# Nanobody variants against D-beta-hydroxybutyrate dehydrogenase

The starting design was a nanobody (VHH) that sat against D-beta-hydroxybutyrate dehydrogenase from Planctomycetia with all three CDR loops. All structures here were computed, and every verdict on binding is a prediction drawn from a modelled interface, with nothing measured.

Target sequence: MLLQKTALITGAASGIGAEIAKTLYNDGCHIVIADLNEPEFLAELSNSSQKISYIPTDLSDQTDCQALVDRAIQEFGAVDILVNNAGFQHISSVEDFPESVWEKMMQVMLTAPFLLTKHVFPGMKRKQWGRIINMGSIHSHVASLNKAGYTAAKHGLVGLTKSIALEGGPYQITANVVCPAYVRTPLVEKQIESQAEALGISSEEVESQVFLKASATGKIIEPVEVAEIVRYLCSDLAKSVTGACWTIDGGWTAQ

Starting nanobody: EVQLVESGGGLVQAGGSLRLSCAASGFTLEDYENDWYRQAPGKQRVVVASIFVGGYLWYSNSVKGRFTISRDNAKNTVYLQMNSLKPEDTAVYYCAAINSNDVSDSRIKYWGQGTQVTVSS

Modelled complex:
């Protein structure tokens, strides 16, 4: 279905972004990975009919955002699918939250999605086709203590996505947010192990008490579950899905 | 069992350099935000440099361009390279590791004991 489309995916060297990249690659896409870190999985993907490229990118640098899109277009001719997945967390009370950390979080998780959209949008309009996926979170809908920067950026993505969806609609461009709770990435698995050791309890107890406390399904989400939602949203069968928030959170935010 | 141990502090003349090390045991630094804080005499402890989970770096305005934070994952050690040192950089320097996923347990934020840096004019 996505044969010969080019997907630009940020934060795709690991975790959810890497799974999205692999899923779209297996569905026929050329893949551009934008990350600070080089992905380890590039050697695992060997296919003469599709390309996968890594572009080292600092999304807090506005010149890197423009250069990233320019290079992707130069190498692949187009960016048909943009997945904005890069992000990071800083835990702090509001009054102790360093202002320049706040600014960097906004730059990476909100401004960069805007800038990358700005740079890919003209090409998508000319082709009369595009897909923009912004990776949100349960923190696009609710909050947790001491996560003000992350929560603000993830809520802001919802508003940005709605605006993009309205402007893109006449040109067959859709824009959507995907909002997971905790996903079983290698990072999350390591954090479970670390907390189990620190707390002197089993990994299963850490999962239930820390990661799944508000989950109705009682299971950590697998990365492929998130990647399949992204694949569907990129398909032609999703042409009427735009401006939406797609929650995959085990029922966390239903309560 | 969980430990952060700073080393590399000392006395240095203004304009000089020092490299601080912070070795972690009992947990993996890469899974945590890694911070360097400093506390000057009579002042509050303030963060001056961070590595966030995923690799983004941050520096306070007071040290930007002069200090470099880095991490060696194989050694489970975070570093602070301090160049062009000024008397105002005189402080006890602490490394910290902060878990970003849950703040309900005080044990998910770890501190070292600190290392003294003194910059003479």
């Amino acid at each position: 279905m996505l044969l010969q489309k080019t997907a630009l995916i940020t934060g795709a060297a690991s975790g959810i972004g890497a799974e999205i990249a692999k899923t779209l690659y297996n569905d026929g896409c050329h893949i551009v990975i934008a990350d600070l870190n080089e992905p380890e999985f590039l050697a695992e993907l060997s296919n003469s009919s599709q390309k996968i490229s890594y572009i080292p990118t600092d999304l807090s640098d506005q010149t890197d955002c423009q250069a990233l899109v320019d290079r992707a277009i130069q190498e692949f001719g187009a960016v048909d699918i943009l997945v904005n997945n890069a992000g990071f967390q800083h835990i702090s009370s509001v009054e102790d939250f360093p202002e320049s950390v706040w600014e960097k979080m906004m730059q990476v998780m909100l401004t960069a999605p805007f800038l990358l959209t700005k740079h890919v949008f003209p090409g998508m309009k000319r082709k009369q086709w595009g897909r923009i996926i912004n990776m949100g979170s349960i923190h696009s809908h609710v909050a947790s203590l001491n996560k003000a920067g992350y929560t603000a950026a993830k809520h802001g993505l919802v508003g940005l996505t709605k605006s993009i969806a309205l402007e893109g609609g006449p040109y067959q461009i859709t824009a959507n947010v995907v909002c997971p709770a905790y996903v079983r990435t290698p990072l999350v698995e390591k954090q479970i192990e670390s907390q189990a050791e620190a707390l002197g309890i089993s990994s299963e107890e850490v999962e239930s008490q820390v990661f799944l406390k508000a989950s109705a399904t009682g299971k950590i989400i697998e990365p492929v579950e998130v990647a399949e939602i992204v694949r569907y949203l990129c398909s032609d069968l999703a042409k009427s899905v735009t401006g939406a928030c797609w929650t995959i959170d085990g029922g966390w935010t239903a309560q | 069992e969980v430990q952060l141990v700073e080393s590399g502090g000392g006395l240095v003349q203004a304009g000089g350099s020092l490299r601080l090390s912070c070795a972690a045991s009992g947990f993996t630094l890469e899974d945590y935000e890694n911070d360097w804080y400093r506390q000057a005499p009579g002042k509050q402890r303030v963060v001056v440099a961070s590595i966030f989970v995923g690799g983004y770096l941050w520096y306070s305005n007071s040290v930007k361009g002069r200090f470099t934070i880095s991490r060696d994952n194989a050694k489970n050690t975070v570093y602070l390279q301090m160049n062009s040192l000024k008397p105002e950089d005189t402080a006890v320097y602490y490394c910290a590791a902060i878990n970003s996923n849950d703040v309900s347990d005080s044990r998910i934020k770890y501190w070292g004991q600190g290392t003294q840096v003194t910059v003479s004019s």

Numbering runs sequentially along each chain and follows no antibody scheme. In CDR2, F52 lay against target F88, H90 and V101, Y56 nestled among target L36, D58, F88 and V108, and W58 covered target P98, S100 and V101. CDR1 placed D31 against target K190 and hydrogen-bonded to target H90 through E33. CDR3 reached target Q89, Y182, Q191, L199 and F211.

Each candidate was made from the best design so far and compared with it.

## 1. S106->Y

The CDR3 replacement S106->Y left predicted binding about the same and was not kept. Serine had no steady partner, whereas tyrosine reached target L199 and V210. An aromatic ring suits such nonpolar neighbours, but the added contact brought no evident benefit.

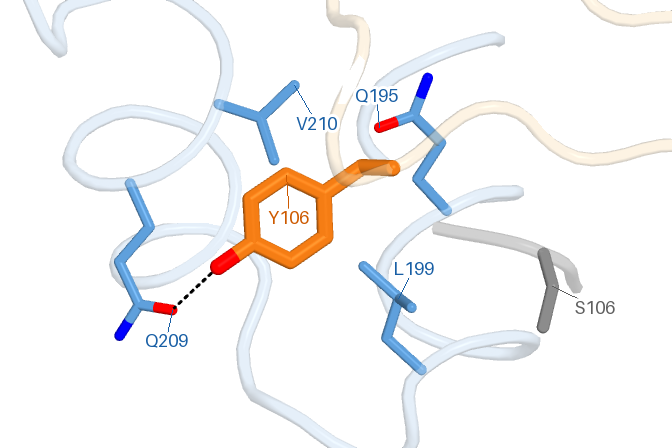
S106->Y near target Q195, L199 and V210, with the old binder laid onto the new pose, the old side chain gray, the new one orange and target residues blue. The close-ups each come from a single predicted structure, whose polar contacts are dashed; the text goes by what most predictions agree on, which may be fewer bonds.

## 2. R107->Y

R107->Y, in CDR3, gave a better predicted binder and was carried forward. Arginine had rested on target L199, while tyrosine lay against target I91. Binder I98 also met I91, binder N99 met target Q191, and binder S104 gained a backbone hydrogen bond to target K147. The uncharged ring may have settled the loop against the hydrophobic I91 side chain.

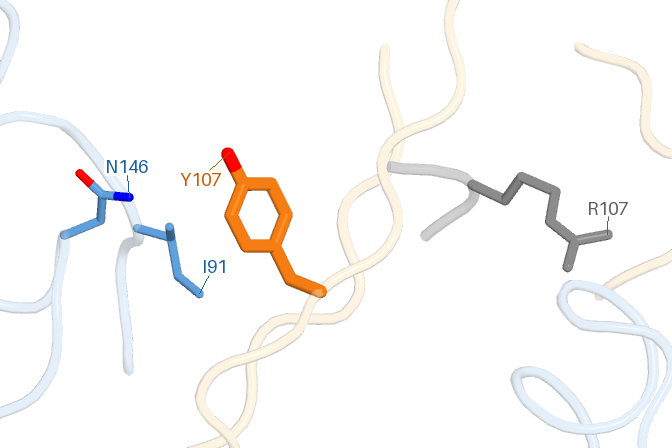
R107->Y near target I91 and N146, with the old binder laid onto the new pose.

## 3. Y32->I + Y110->N

With Y32->I + Y110->N, in CDR1 and CDR3, the candidate was a poorer predicted binder and was dropped. Y32 had only grazed target S194, and isoleucine made no steady contact. Neither residue at 110 engaged the target. Binder N99 lost a hydrogen bond to target Q191, although binder S100 gained contact with target I91. The tyrosines may have supported the loops, but their effects could not be separated.

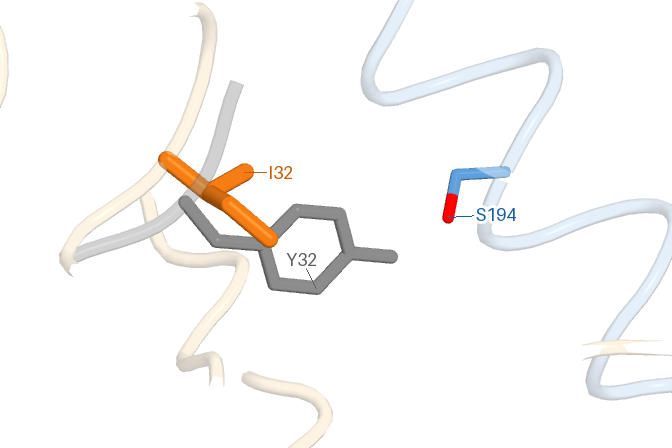
Y32->I beside target S194.

## 4. V103->A

V103->A, in the middle of CDR3, made little difference to the prediction, so valine stayed. It had touched target Y182 and W252 and made a backbone hydrogen bond to target K147. Alanine kept only the Y182 contact, while binder N101 picked up a backbone bond to K147. Valine's extra methyl groups apparently contributed little.

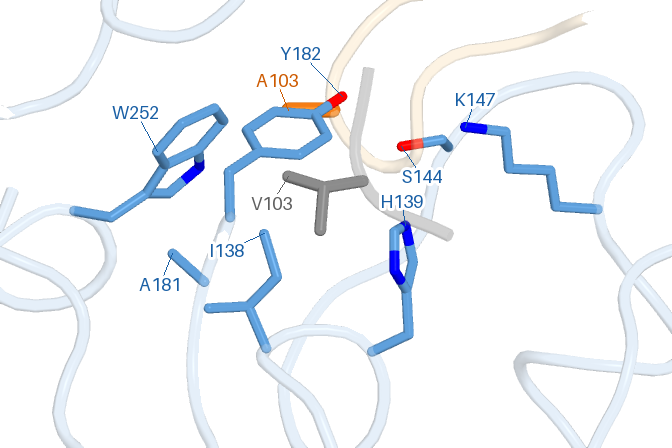
V103->A among target H139, K147, Y182 and W252.

## 5. V103->F

V103->F produced a better predicted binder, which became the best design so far. Phenylalanine kept valine's contacts with target Y182 and W252 and extended to S137, I138, H139 and A181. Its backbone hydrogen bonds went to target S144 and Y182 in place of K147. The large ring probably filled a pocket that valine and alanine left largely empty.

Neighbouring contacts shifted too. Binder S100 moved from target Q89 to I91 and gained a backbone bond to target Q191, as binder N99 lost its bond there. Binder N101 gained a backbone bond to target K147.

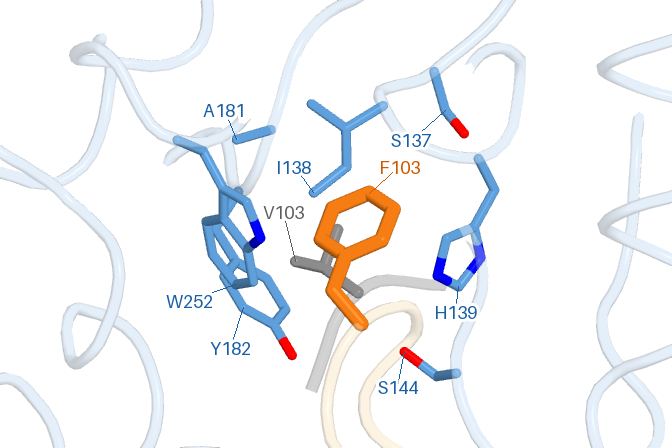
V103->F among target S137, I138, H139, A181, Y182 and W252.

## 6. W58->M + N101->S

The candidate carrying W58->M + N101->S was a better predicted binder, and both replacements were kept. In CDR2, methionine still lay on target S100 and V101 but gave up tryptophan's hydrogen bond to that serine. Target P98 now met binder framework residue V47 instead of position 58.

In CDR3, serine preserved asparagine's contacts with target K147, Y182 and F211, and its short side chain hydrogen-bonded to Y182 rather than target Q195. Binder D102 gained a bond to target Q89 and lost a backbone bond to target H139, while binder Y32 lost a bond to target S194. Neither replacement was tried alone, so the gain belonged to the pair.

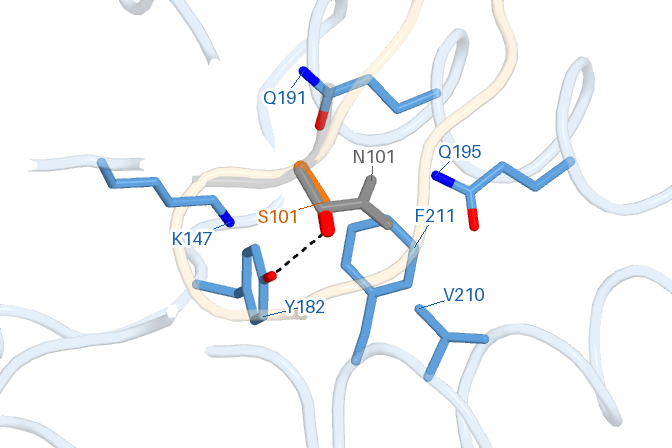
N101->S among target K147, Y182, Q195 and F211.

## 7. M58->K

M58->K, in CDR2, made a far poorer predicted binder and was discarded. Methionine had covered target S100 and V101, but the lysine variant could not be placed reliably, so its contacts were unknown. This patch had accepted tryptophan and methionine, which suggests that burying a charge there was costly.

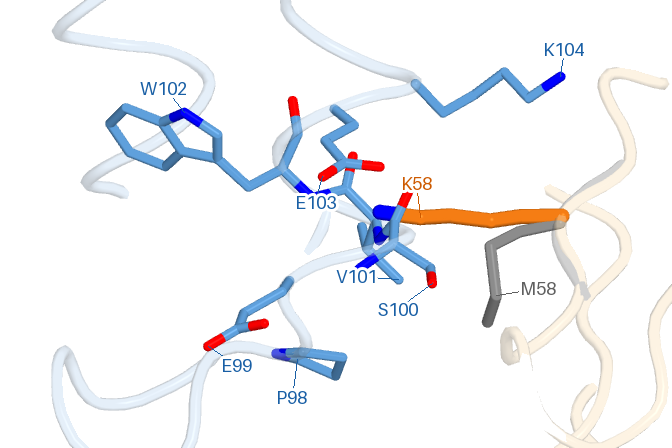
M58->K near target P98, S100, V101 and K104, with the variant laid onto the earlier design's pose.

## 8. S104->D

Predicted binding held level with S104->D in CDR3, and serine remained. It had made backbone hydrogen bonds to target K147 and Y182. Aspartate kept the first, bonded to Y182 through its side chain and touched target V210. With the same polar partners engaged, the added charge seemed to offer no advantage.

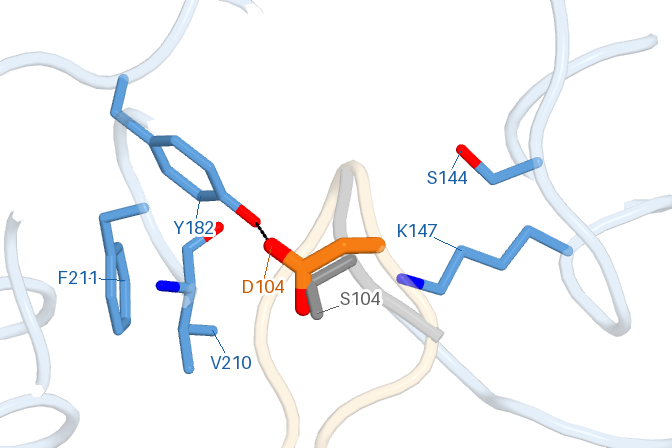
S104->D among target K147, Y182 and V210.

## 9. D31->E + I108->G

D31->E + I108->G yielded a poorer predicted binder and was set aside. In CDR1, the longer glutamate still touched target K190 but lost aspartate's salt bridge to it. In CDR3, glycine gave up isoleucine's packing against the target helix bearing S194, Q195 and A198. Binder S100 and S101 also lost backbone bonds to target Q191 and K147, respectively. The missing salt bridge, the lost packing or a looser loop could each have contributed.

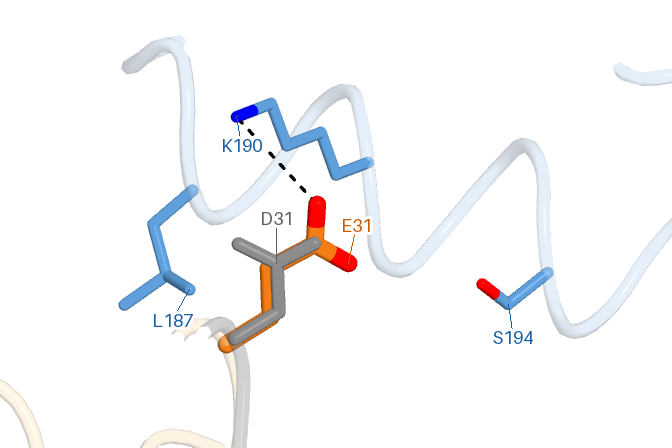
D31->E near target L187, K190 and S194.

## 10. G26->Y

After G26->Y in CDR1, the candidate was a comparable predicted binder and was not adopted. Glycine had no steady contact, and even the bulky tyrosine merely brushed target E197. The position was probably too peripheral to matter much.

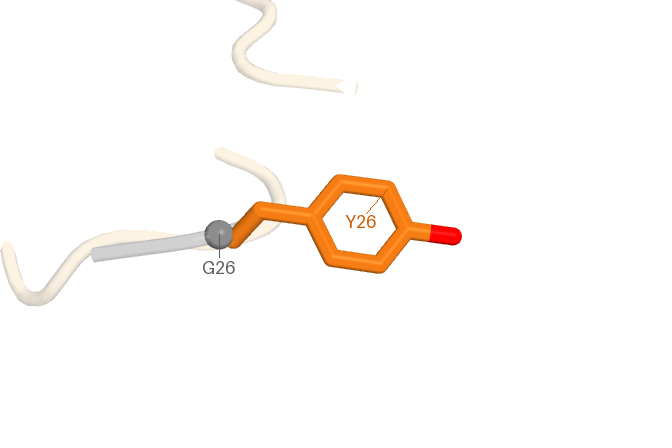
G26->Y, with no target residue close enough to be drawn.

## 11. D102->E

The CDR3 replacement D102->E was roughly neutral in the prediction, so aspartate stayed. Both acids packed against and hydrogen-bonded to target Y150, and both made a backbone bond to target K147. Glutamate lost the bond to target Q89 but added packing and a backbone bond with target Y182, apparently an even trade.

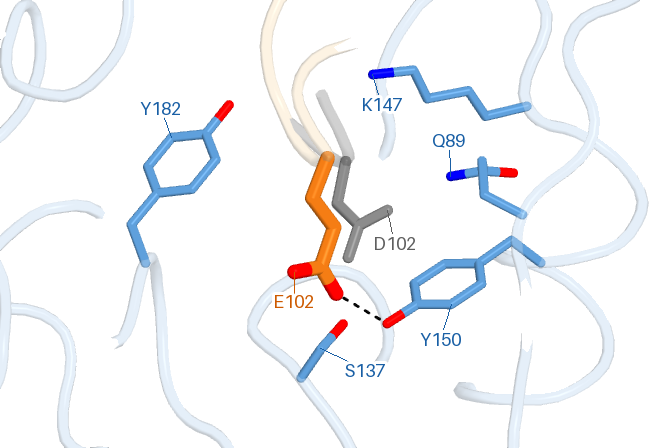
D102->E among target Q89, K147, Y150 and Y182.

## 12. F103->S

F103->S gave a poorer predicted binder and was not kept. Of the target pocket around phenylalanine, the small polar serine engaged only Y182. Binder D102 also lost its bond to target Q89, and binder D105 its packing against target L145. The ring may therefore have positioned its neighbours as well as filling space.

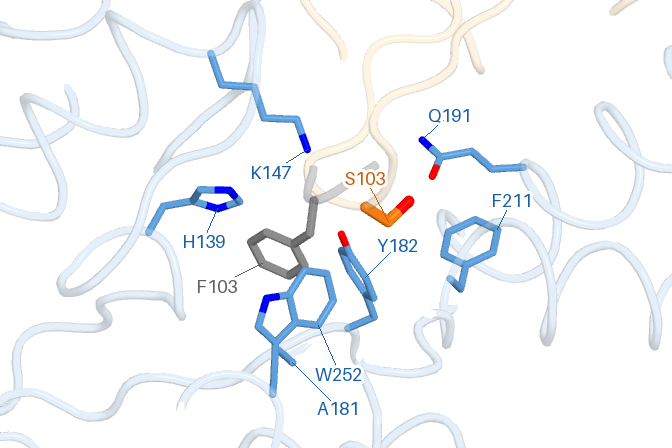
F103->S among target H139, A181, Y182 and W252.

## 13. F103->V

Restoring the starting residue with F103->V made a poorer predicted binder, and phenylalanine stayed. Valine touched only target Y182 and lacked the backbone bonds to target S144 and Y182. In agreement with candidate 5, a hydrophobic side chain seemed insufficient without the ring's reach.

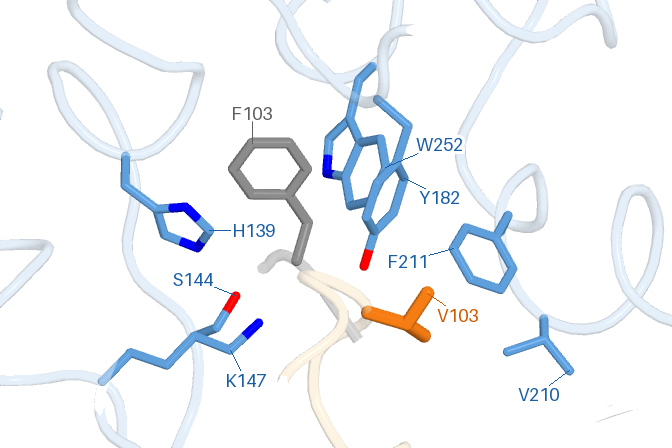
F103->V among target H139, S144, Y182 and W252.

## 14. F103->A

The F103->A candidate was a poorer predicted binder and was dropped. Where phenylalanine had reached into the pocket, alanine only skimmed target K147, Y182 and V210. Binder S101 lost its contacts with target K147 and F211, and binder D102 its bond to target Q89. A lone methyl group was probably too small to seat the loop.

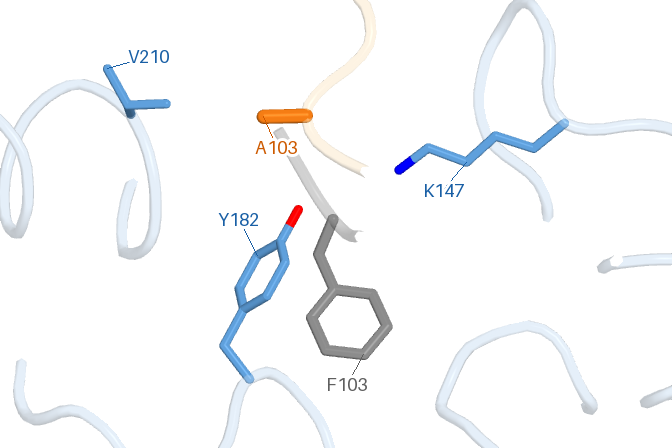
F103->A near target K147, Y182 and V210, with the old binder laid onto the new pose.

## 15. F103->G

F103->G resulted in a poorer predicted binder, leaving the best design so far unchanged. Glycine retained a backbone bond to target Y182 but none of the ring's packing. Binder S101 and D102 lost hydrogen bonds to target Y182 and Q89, respectively. An empty pocket was the likely cause, perhaps compounded by greater flexibility.

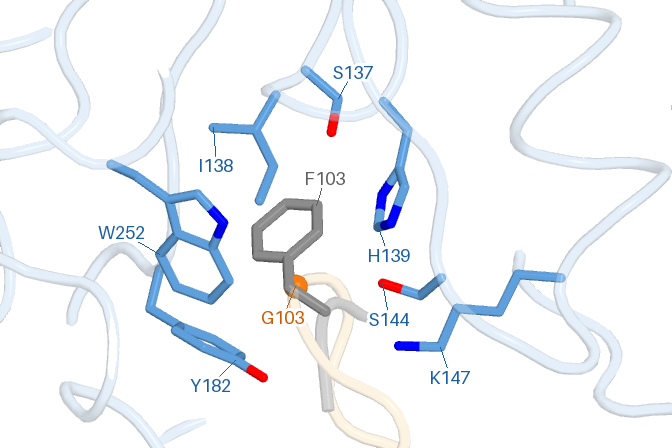
F103->G among target S137, I138, H139, Y182 and W252.

## 16. S100->E + F103->I

Together in CDR3, S100->E + F103->I made a poorer predicted binder, and neither was kept. Glutamate touched target Q89, giving up serine's contact with target I91 and backbone bond to target Q191. Isoleucine lay against target Y182, V210 and F211 and missed the rest of the pocket. Binder D102 lost its bond to Q89. The result fitted the other replacements of F103, although glutamate may have shared the blame.

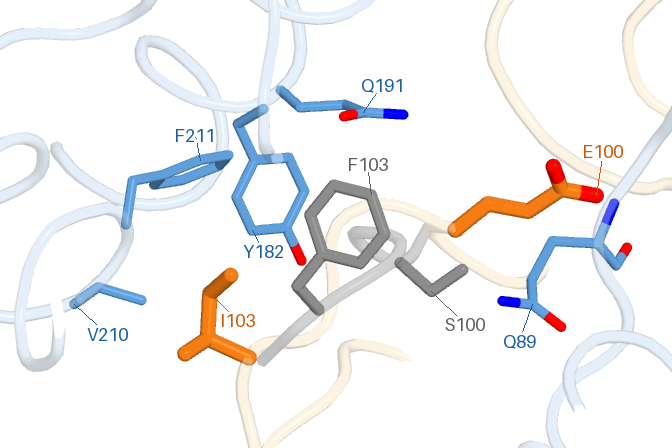
S100->E + F103->I near target Q89, Y182, Q191, V210 and F211, with the old binder laid onto the new pose.

## The final design and what the target favors

Candidate 6 was the best overall, carrying W58->M + N101->S + V103->F + R107->Y. It was a far better predicted binder than the start, with a confidently modelled interface.

Final nanobody: EVQLVESGGGLVQAGGSLRLSCAASGFTLEDYENDWYRQAPGKQRVVVASIFVGGYLMYSNSVKGRFTISRDNAKNTVYLQMNSLKPEDTAVYYCAAINSSDFSDSYIKYWGQGTQVTVSS

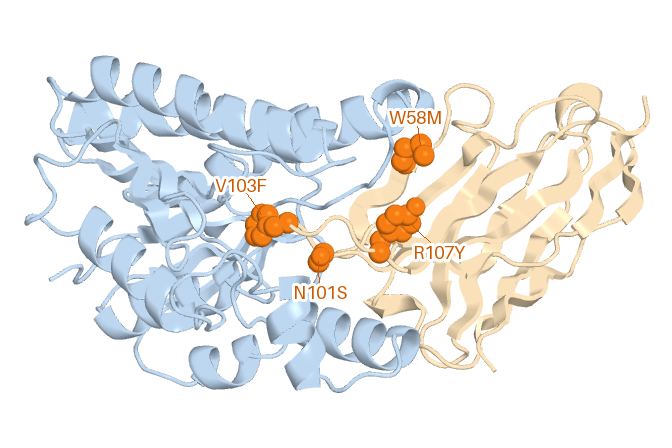
The whole final complex, with the target pale blue, the binder pale orange and side chains that differ from the start as orange spheres.

In CDR3, the predictions favored a large aromatic residue at 103, where phenylalanine filled the target pocket lined by I138, H139, A181, Y182 and W252. They also preferred tyrosine to arginine at 107, against target I91. Small polar or acidic residues at binder 101, 102 and 104 supplied hydrogen bonds around target K147, Y150 and Y182, with some latitude at 102 and 104.

In CDR2, the aromatic F52 and Y56 packed around target F88, though neither was varied, and position 58 suited an uncharged, largely nonpolar side chain. The binder's D31 salt bridge and I108 helix contact appeared worth keeping, as did Y32 and Y110, but that evidence came only from paired replacements.

Extra bulk at binder 26 or 106 brought no predicted gain. The changes to avoid, according to the predictions, were a smaller, nonaromatic residue at 103 and, above all, lysine at 58.